The target is a predicted thioesterase from Gammaproteobacteria.

Target sequence: MSHVNECPIRVYIEDTDAGGIVFYANYLRFMERGRTEWLRDLNLQQGELLAQGVQLVVSRLECRYLRPAMLDDPLVVETSVTACQRTRITFTQRVLKDGECLCEGQVHVACISADTQRPMRLPDHFQAAVAPSA

Starting minibinder sequence: MELIIEAEKKEGRIPIRIIADVGVNFEKNPIIHKYFKKLFKAKSDEELERLMKEMLEELVEWFLENGFDVEAEYEKIGDIHRVTFKLVRR

In silico complex, binder last:
């Protein structure tokens, strides 16, 4: 079974337009928090990777916006890893309100060298920790 | 590099799907921001088609002005309205 993180988010006025609807770009920020917390659950901190010259960056996104989130909504970002390769991680994420899916994401993350900005291999201990169970 | 935006009027709602390579920076694009709210609130399939085509035209101009060569296409596939952008940074 793959590890699943559930990251609570409260929609604040700063996340919304004048009508109280969440801007589409802010779902990506909610999902980013979810990925950060997913990694933290496994004692993997991106600040430590950065100190070693390793960055995790989004390379490709698919987002499906199903229903709007509104000001004051209590949301949960559900995050899991569905693929892990030598230089890439695929996260599958959902933004939920009371169990209803408002947004689905498939987020492809590449491991790059901070110095060269070229793809590099995930450190072995990191790759072993994030790989989904068979 | 590729950007795809799809929308479909479905049972009183307008699901929107965006697929993008990182170099597109769709999350910071002012044209996408302008149209996202309009698309989500379209009242008819005809309005949705009109909005998707307008967005295509504005995005092409934006990409050309912002350092991309662009090929763009509108398609209707069943009930899905799709705009596709194939982009090369100059």
């Amino acid at each position: 079974m793959s590890h699943v993180n559930e990251c609570p988010i409260r929609v604040y006025i700063e996340d919304t337009d004048a009508g109280g609807i969440v801007f589409y770009a802010n779902y990506l920020r909610f999902m980013e928090r979810g990925r950060t917390e997913w990694l933290r659950d496994l004692n993997l901190q991106q600040g430590e990777l950065l100190a070693q010259g390793v960055q995790l960056v989004v390379s490709r996104l698919e987002c499906r916006y199903l229903r709007p989130a509104m000001l004051d909504d209590p949301l949960v970002v559900e995050t899991s890893v569905t693929a892990c390769q030598r230089t890439r991680i695929t996260f599958t994420q959902r933004v939920l309100k009371d169990g209803e899916c408002l947004c689905e994401g498939q987020v492809h993350v590449a491991c790059i060298s901070a110095d060269t900005q070229r793809p590099m291999r995930l450190p072995d201990h990191f790759q072993a920790a994030v790989a989904p169970s068979a | 590099m590729e950007l795809i935006i799809e929308a479909e009027k479905k049972e009183g709602r307008i699901p929107i799907r965006i697929i993008a390579d990182v170099g597109v920076n769709f999350e910071k694009n002012p044209i996408i921001h302008k149209y996202f709210k309009k698309l989500f609130k379209a009242k008819s399939d005809e309005e949705l088609e009109r909005l998707m085509k307008e967005m295509l035209e504005e995005l092409v101009e934006w990409f050309l002005e912002n350092g991309f060569d662009v090929e763009a296409e509108y398609e209707k596939i069943g009930d899905i309205h799709r705009v596709t952008f194939k982009l090369v940074r100059r």

All structures and changes in binding described here were computed, not measured.

## Trial 1: E2Q and N29V

Together, E2Q and N29V were predicted to be harmless. On the binder's first strand, Gln2 gave up the salt bridge from Glu2 to target Arg60, while Val29, in a loop, gained a backbone hydrogen bond to target Tyr24. The bridge may have been dispensable, or its loss offset. Neither change was kept.

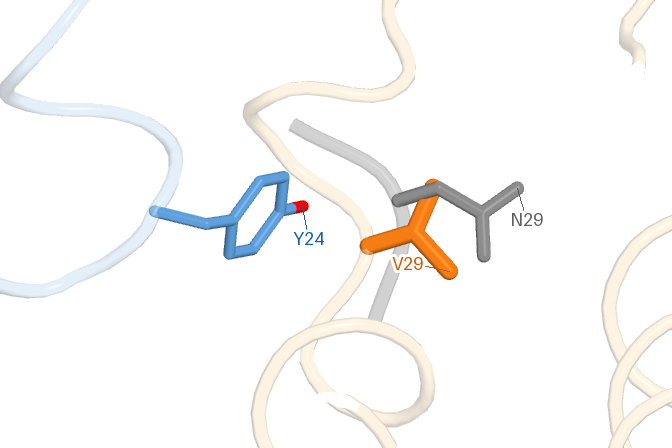
N29V near target Tyr24, with the old side chain gray, the new one orange and target residues blue. Only one of the repeated predictions is pictured each time, with dashes for its possible hydrogen bonds; the text counts only contacts that most of the models share.

## Trial 2: I14F and I18W

Predicted affinity fell with I14F and I18W, both on the binder's second strand. Phe14 found no stable contact. Trp18 preserved the backbone hydrogen bond to target Cys63 and the packing on Tyr65, and also reached Tyr24 and Leu28. Wider contact thus brought no net benefit, perhaps because the aromatic rings were too bulky.

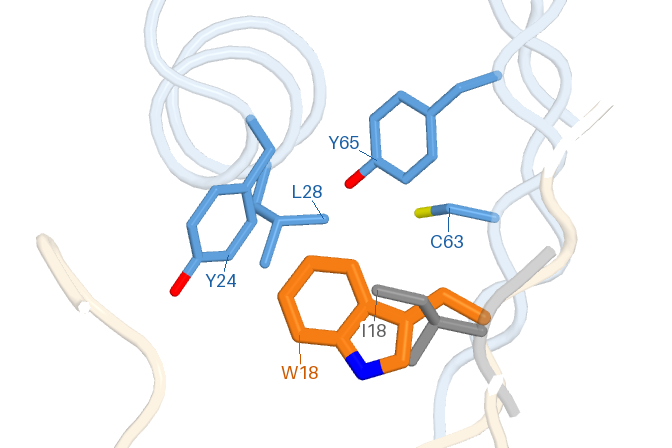
I18W with target Tyr24, Leu28, Cys63 and Tyr65.

## Trial 3: R13W and A20E

R13W and A20E were predicted to be tolerated, but were not retained. Trp13 lay against target Leu66, whereas Arg13 had sat beside the like-charged Arg67. Glu20 kept the backbone hydrogen bond to target Leu61 and added packing there, but binder Phe26 lost its packing on target Tyr24, Leu28 and Leu61. Gains and losses may have canceled.

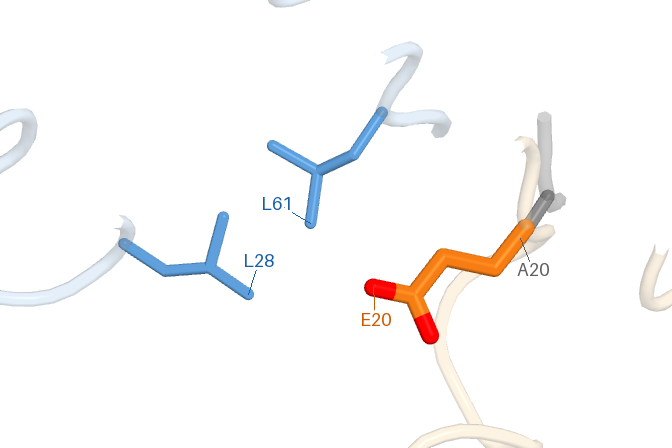
A20E with target Leu28 and Leu61.

## Trial 4: I16A and A20S

The calculation disfavored I16A combined with A20S. Both strand positions still hydrogen-bonded through their backbones, to target Tyr65 and Leu61 respectively, although binder Glu2 lost its salt bridge. Alanine favors a β-strand less than isoleucine does, which could have mattered, but the contacts did not single out either change.

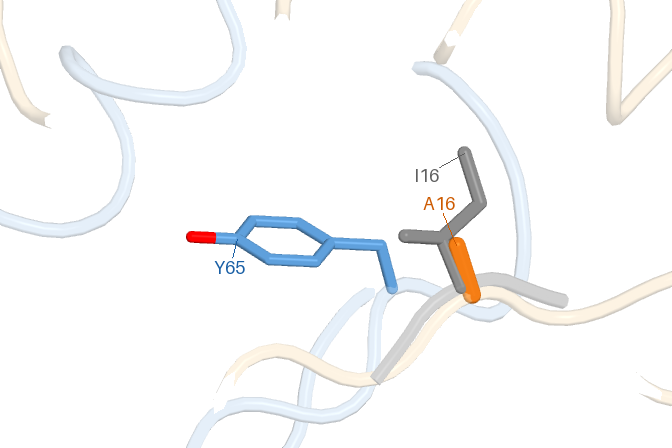
I16A beside target Tyr65.

## Trial 5: R17A and N25L

R17A and N25L were predicted to improve binding, and this variant became the best design so far. Ala17 sacrificed the arginine's packing and salt bridge with target Glu62. In the binder's loop, Asn25 had lacked a lasting partner, whereas Leu25 settled against target Tyr24, Leu28 and Leu61. Covering this hydrophobic patch plausibly outweighed the lost ion pair, though neither change was tested alone.

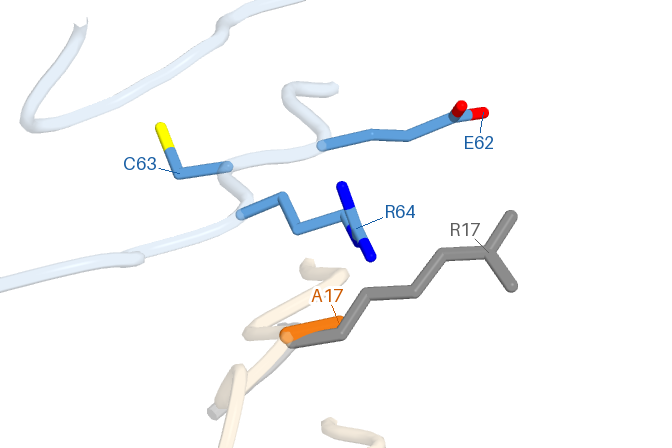
R17A with target Glu62, Cys63 and Arg64.

## Trial 6: K28I

K28I was predicted to impair binding relative to the new best design. Binder Lys28 had rested on target Phe23, but Ile28 only grazed Tyr24. Neighboring contacts shifted too, with binder Glu27 and Asn29 losing backbone hydrogen bonds to Tyr24 as Leu25 gained one. A β-branched residue may have suited this loop less well than a long, flexible one.

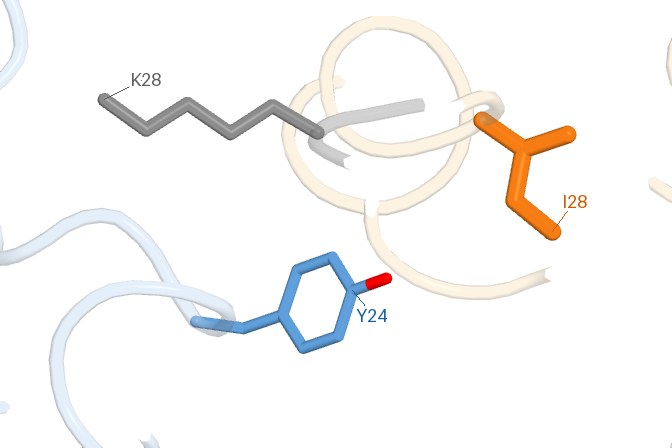
K28I near target Tyr24, with the old binder superposed on the new pose.

## Trial 7: I18E and L25E

With I18E and L25E, predicted affinity fell sharply, and no reliable binding mode emerged. Binder Ile18 had packed on target Tyr24 and Tyr65, and Leu25 on Tyr24, Leu28 and Leu61. Carboxylates are costly to strip of water, and these largely nonpolar surfaces probably offered little in return. Either change, or both, could have been responsible.

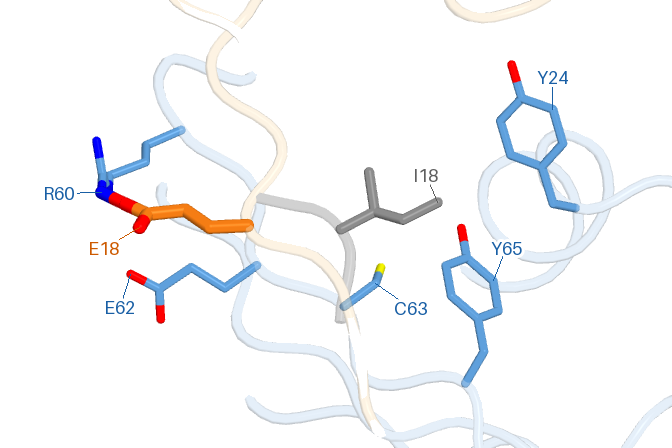
I18E with target Tyr24, Arg60, Glu62, Cys63 and Tyr65.

## Trial 8: I16T

On its own, I16T was predicted to be harmful. Binder Thr16 retained the backbone hydrogen bond to target Tyr65, so the contacts offered no explanation. Threonine is β-branched like isoleucine, which suggests that size or hydrophobicity mattered here beyond any preference for a strand.

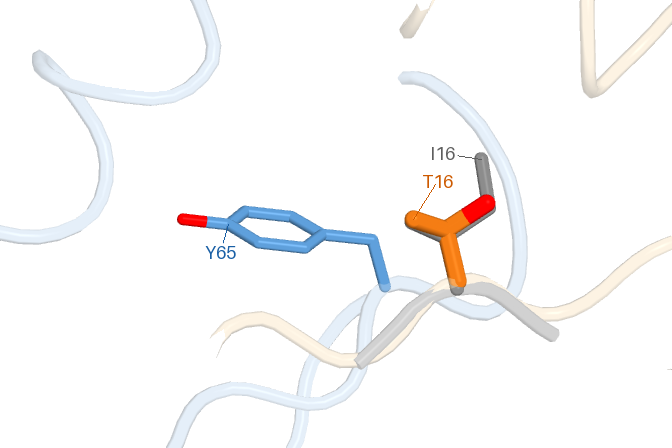
I16T beside target Tyr65.

## Trial 9: D21A

D21A was predicted to be severely damaging. At the end of the binder's second strand, Asp21 had formed a salt bridge with target Arg60, and with alanine the complex could no longer be modeled confidently. This single change suggested that the ion pair helped to anchor the strand.

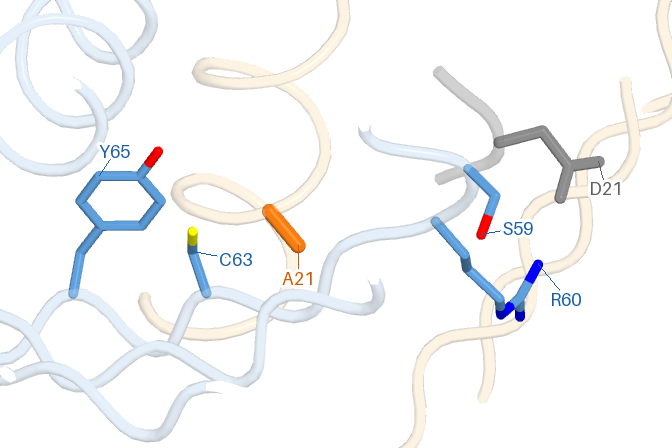
D21A with target Ser59, Arg60, Cys63 and Tyr65, the variant superposed on the earlier design's pose.

## Trial 10: I32W

The calculation strongly disfavored I32W, in the binder's first helix. Trp32 packed on target Tyr24 as Ile32 had, but binder Glu27 and Asn29 lost their backbone hydrogen bonds to that tyrosine, and Glu2 its salt bridge. Despite new contacts, including a salt bridge from Glu27 to target Arg29, the large indole seemed to have disturbed the surrounding fit.

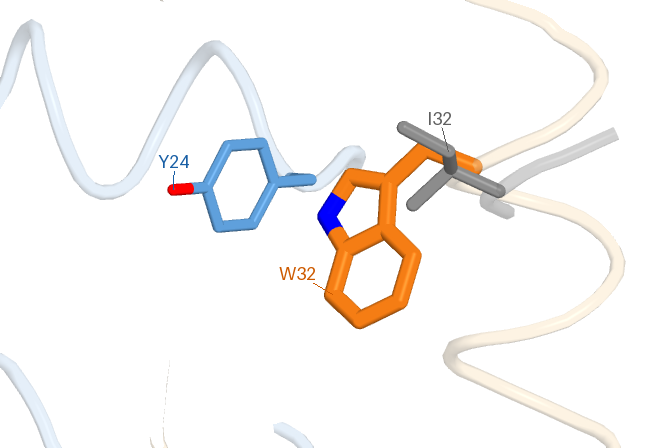
I32W against target Tyr24.

## Trial 11: I19T and I32L

Predicted affinity held steady with I19T and I32L, which were not carried forward. Binder Thr19 still lay against target Glu62, and Leu32 against Tyr24, while some contacts elsewhere were exchanged. Leucine matches isoleucine in volume, consistent with position 32 accepting a medium aliphatic side chain more readily than tryptophan.

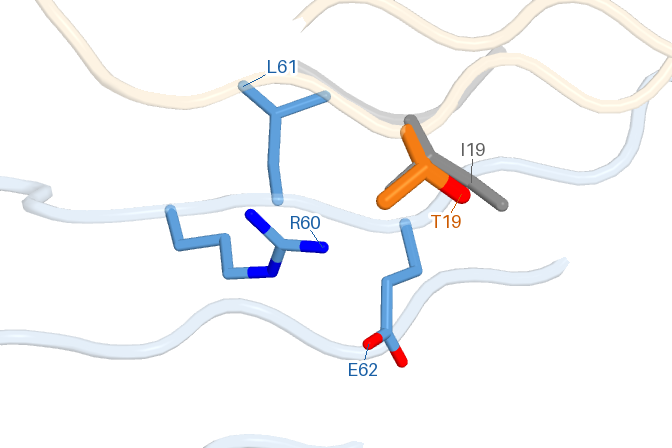
I19T with target Arg60, Leu61 and Glu62.

## Trial 12: E2D

E2D was predicted to be harmless, leaving the best design so far in place. The shorter Asp2 no longer reached target Arg60. Salt bridges to the same arginine therefore appeared unequal in value, since the binder could spare that of Glu2 but apparently not that of Asp21.

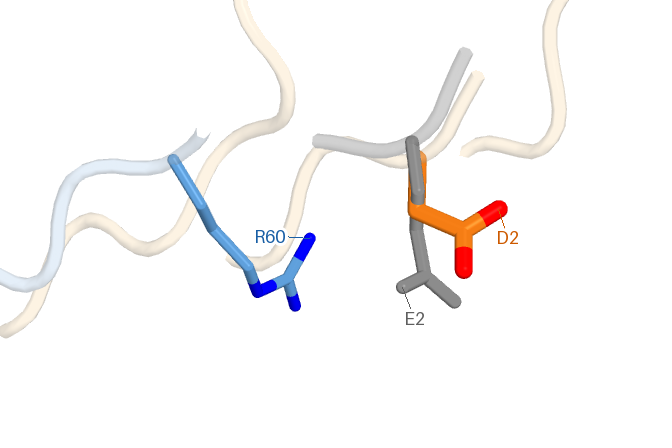
E2D near target Arg60.

## Trial 13: E2M and L25M

The calculation neither favored nor disfavored E2M with L25M, and both were set aside. Binder Met2 had no persistent target partner. Met25 stayed on target Leu28 and Leu61 but let go of Tyr24, suggesting that another flexible hydrophobic residue could cover enough of this patch.

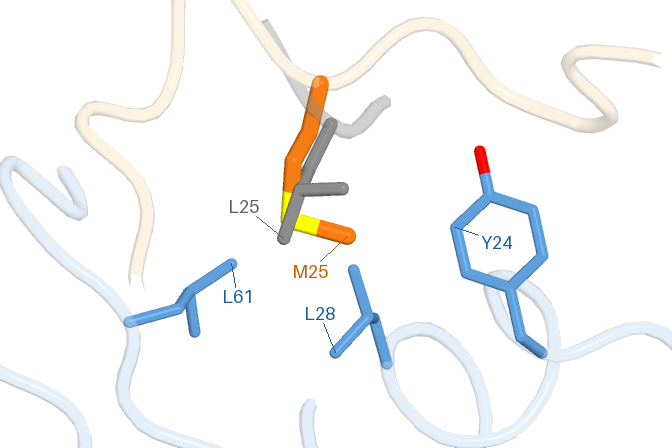
L25M with target Tyr24, Leu28 and Leu61.

## Trial 14: I19K and K28E

I19K and K28E were predicted to be tolerated, without displacing the best design so far. Binder Lys19 packed on target Glu62 but formed no salt bridge. Glu28 maintained contact with target Phe23, extended to Tyr24 and Ala25, and hydrogen-bonded to the Ala25 backbone. Length and flexibility may have mattered more at position 28 than the sign of the charge.

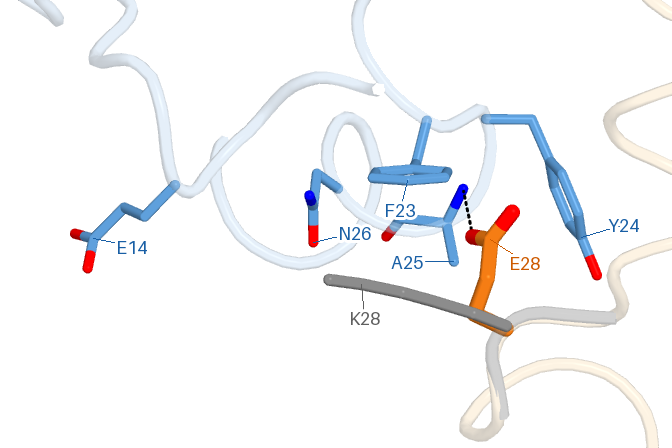
K28E with target Glu14, Phe23, Tyr24, Ala25 and Asn26.

## Trial 15: A17Y and A20I

The pairing of A17Y and A20I was predicted to impair binding. Binder Tyr17 packed on target Cys63 and Arg64, and Ile20 kept the backbone bond to Leu61. However, binder Ile18 came away from target Tyr24, and Leu25 from Leu61. Added bulk on the strand may have loosened the hydrophobic packing nearby.

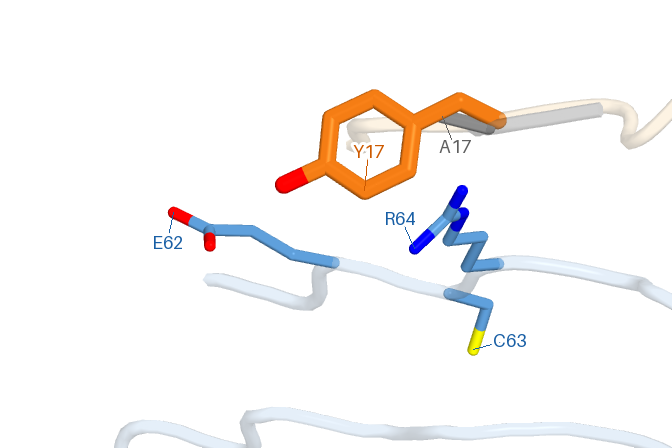
A17Y with target Glu62, Cys63 and Arg64.

## Trial 16: I16F and F40L

Predicted affinity dropped when I16F accompanied F40L. Binder Phe16 added packing on target Tyr65 to its backbone bond. In the helix, Phe40 had spanned target Tyr65, Leu66, Arg67 and Pro68, whereas Leu40 touched only Pro68. Losing that broad aromatic face was a likely cost, though replacing Ile16 may also have contributed.

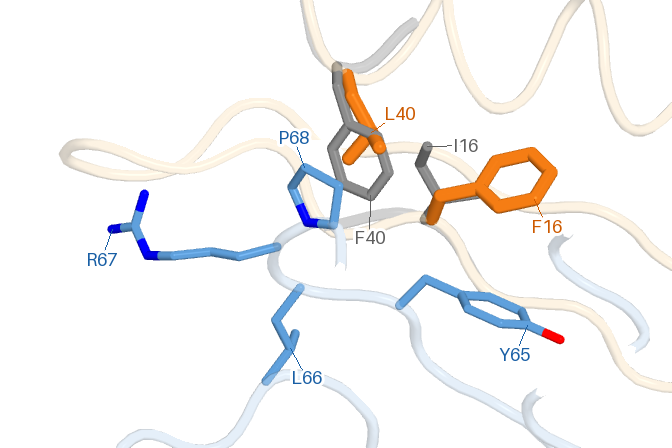
F40L and I16F with target Tyr65, Leu66, Arg67 and Pro68.

## Trial 17: P15T

P15T was predicted to be advantageous and was kept. Binder Pro15 had packed on target Arg64, and Thr15 reached Leu66 as well. Binder Lys10 also no longer lay near the like-charged Arg64. Threonine restores a backbone NH and suits a β-strand far better than proline, so improved strand geometry may have accompanied the extra packing.

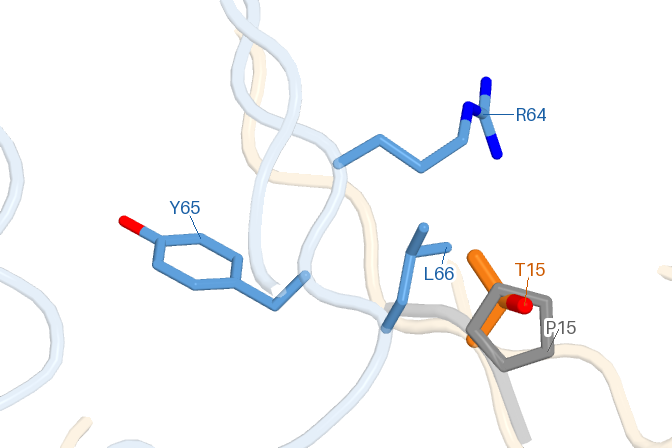
P15T with target Arg64, Tyr65 and Leu66.

## What the target asks of a binder

The best design overall carried P15T, R17A and N25L. Its complex was modeled with confidence, and it was predicted to bind far better than the starting design.

Final sequence: MELIIEAEKKEGRITIAIIADVGVLFEKNPIIHKYFKKLFKAKSDEELERLMKEMLEELVEWFLENGFDVEAEYEKIGDIHRVTFKLVRR

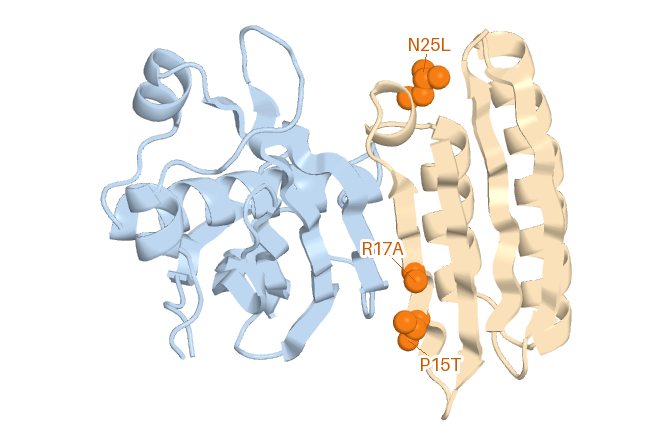
The final complex, with the target pale blue, the binder pale orange and side chains that differ from the start shown as orange spheres.

The predictions favor a binder strand paired with the target's strand, with backbone hydrogen bonds from binder positions 16, 18, 20 and 22 to target Tyr65, Cys63, Leu61 and Ser59. Along it, they favor threonine over proline at 15, isoleucine at 16 and 18, and aspartate at 21 facing target Arg60. Alanine served at 17 and 20, while positions 2 and 19 accepted varied side chains.

Beside the strand, the models favor hydrophobic cover for target Tyr24, Leu28, Leu61 and Tyr65. This meant a medium aliphatic residue at binder position 32, phenylalanine at 40, and probably leucine or methionine at 25, although Leu25 was not a prominent contact in the final model. Binder Phe26 and Phe36 also packed there, and His33 and Lys37 engaged target Asp17, but none of these was varied.

The calculations argue against removing binder Asp21, placing tryptophan at 32 or isoleucine at 28, and introducing acidic residues at 18 and 25 together. Extra contacts from bulky aromatic residues did not by themselves signal better predicted binding.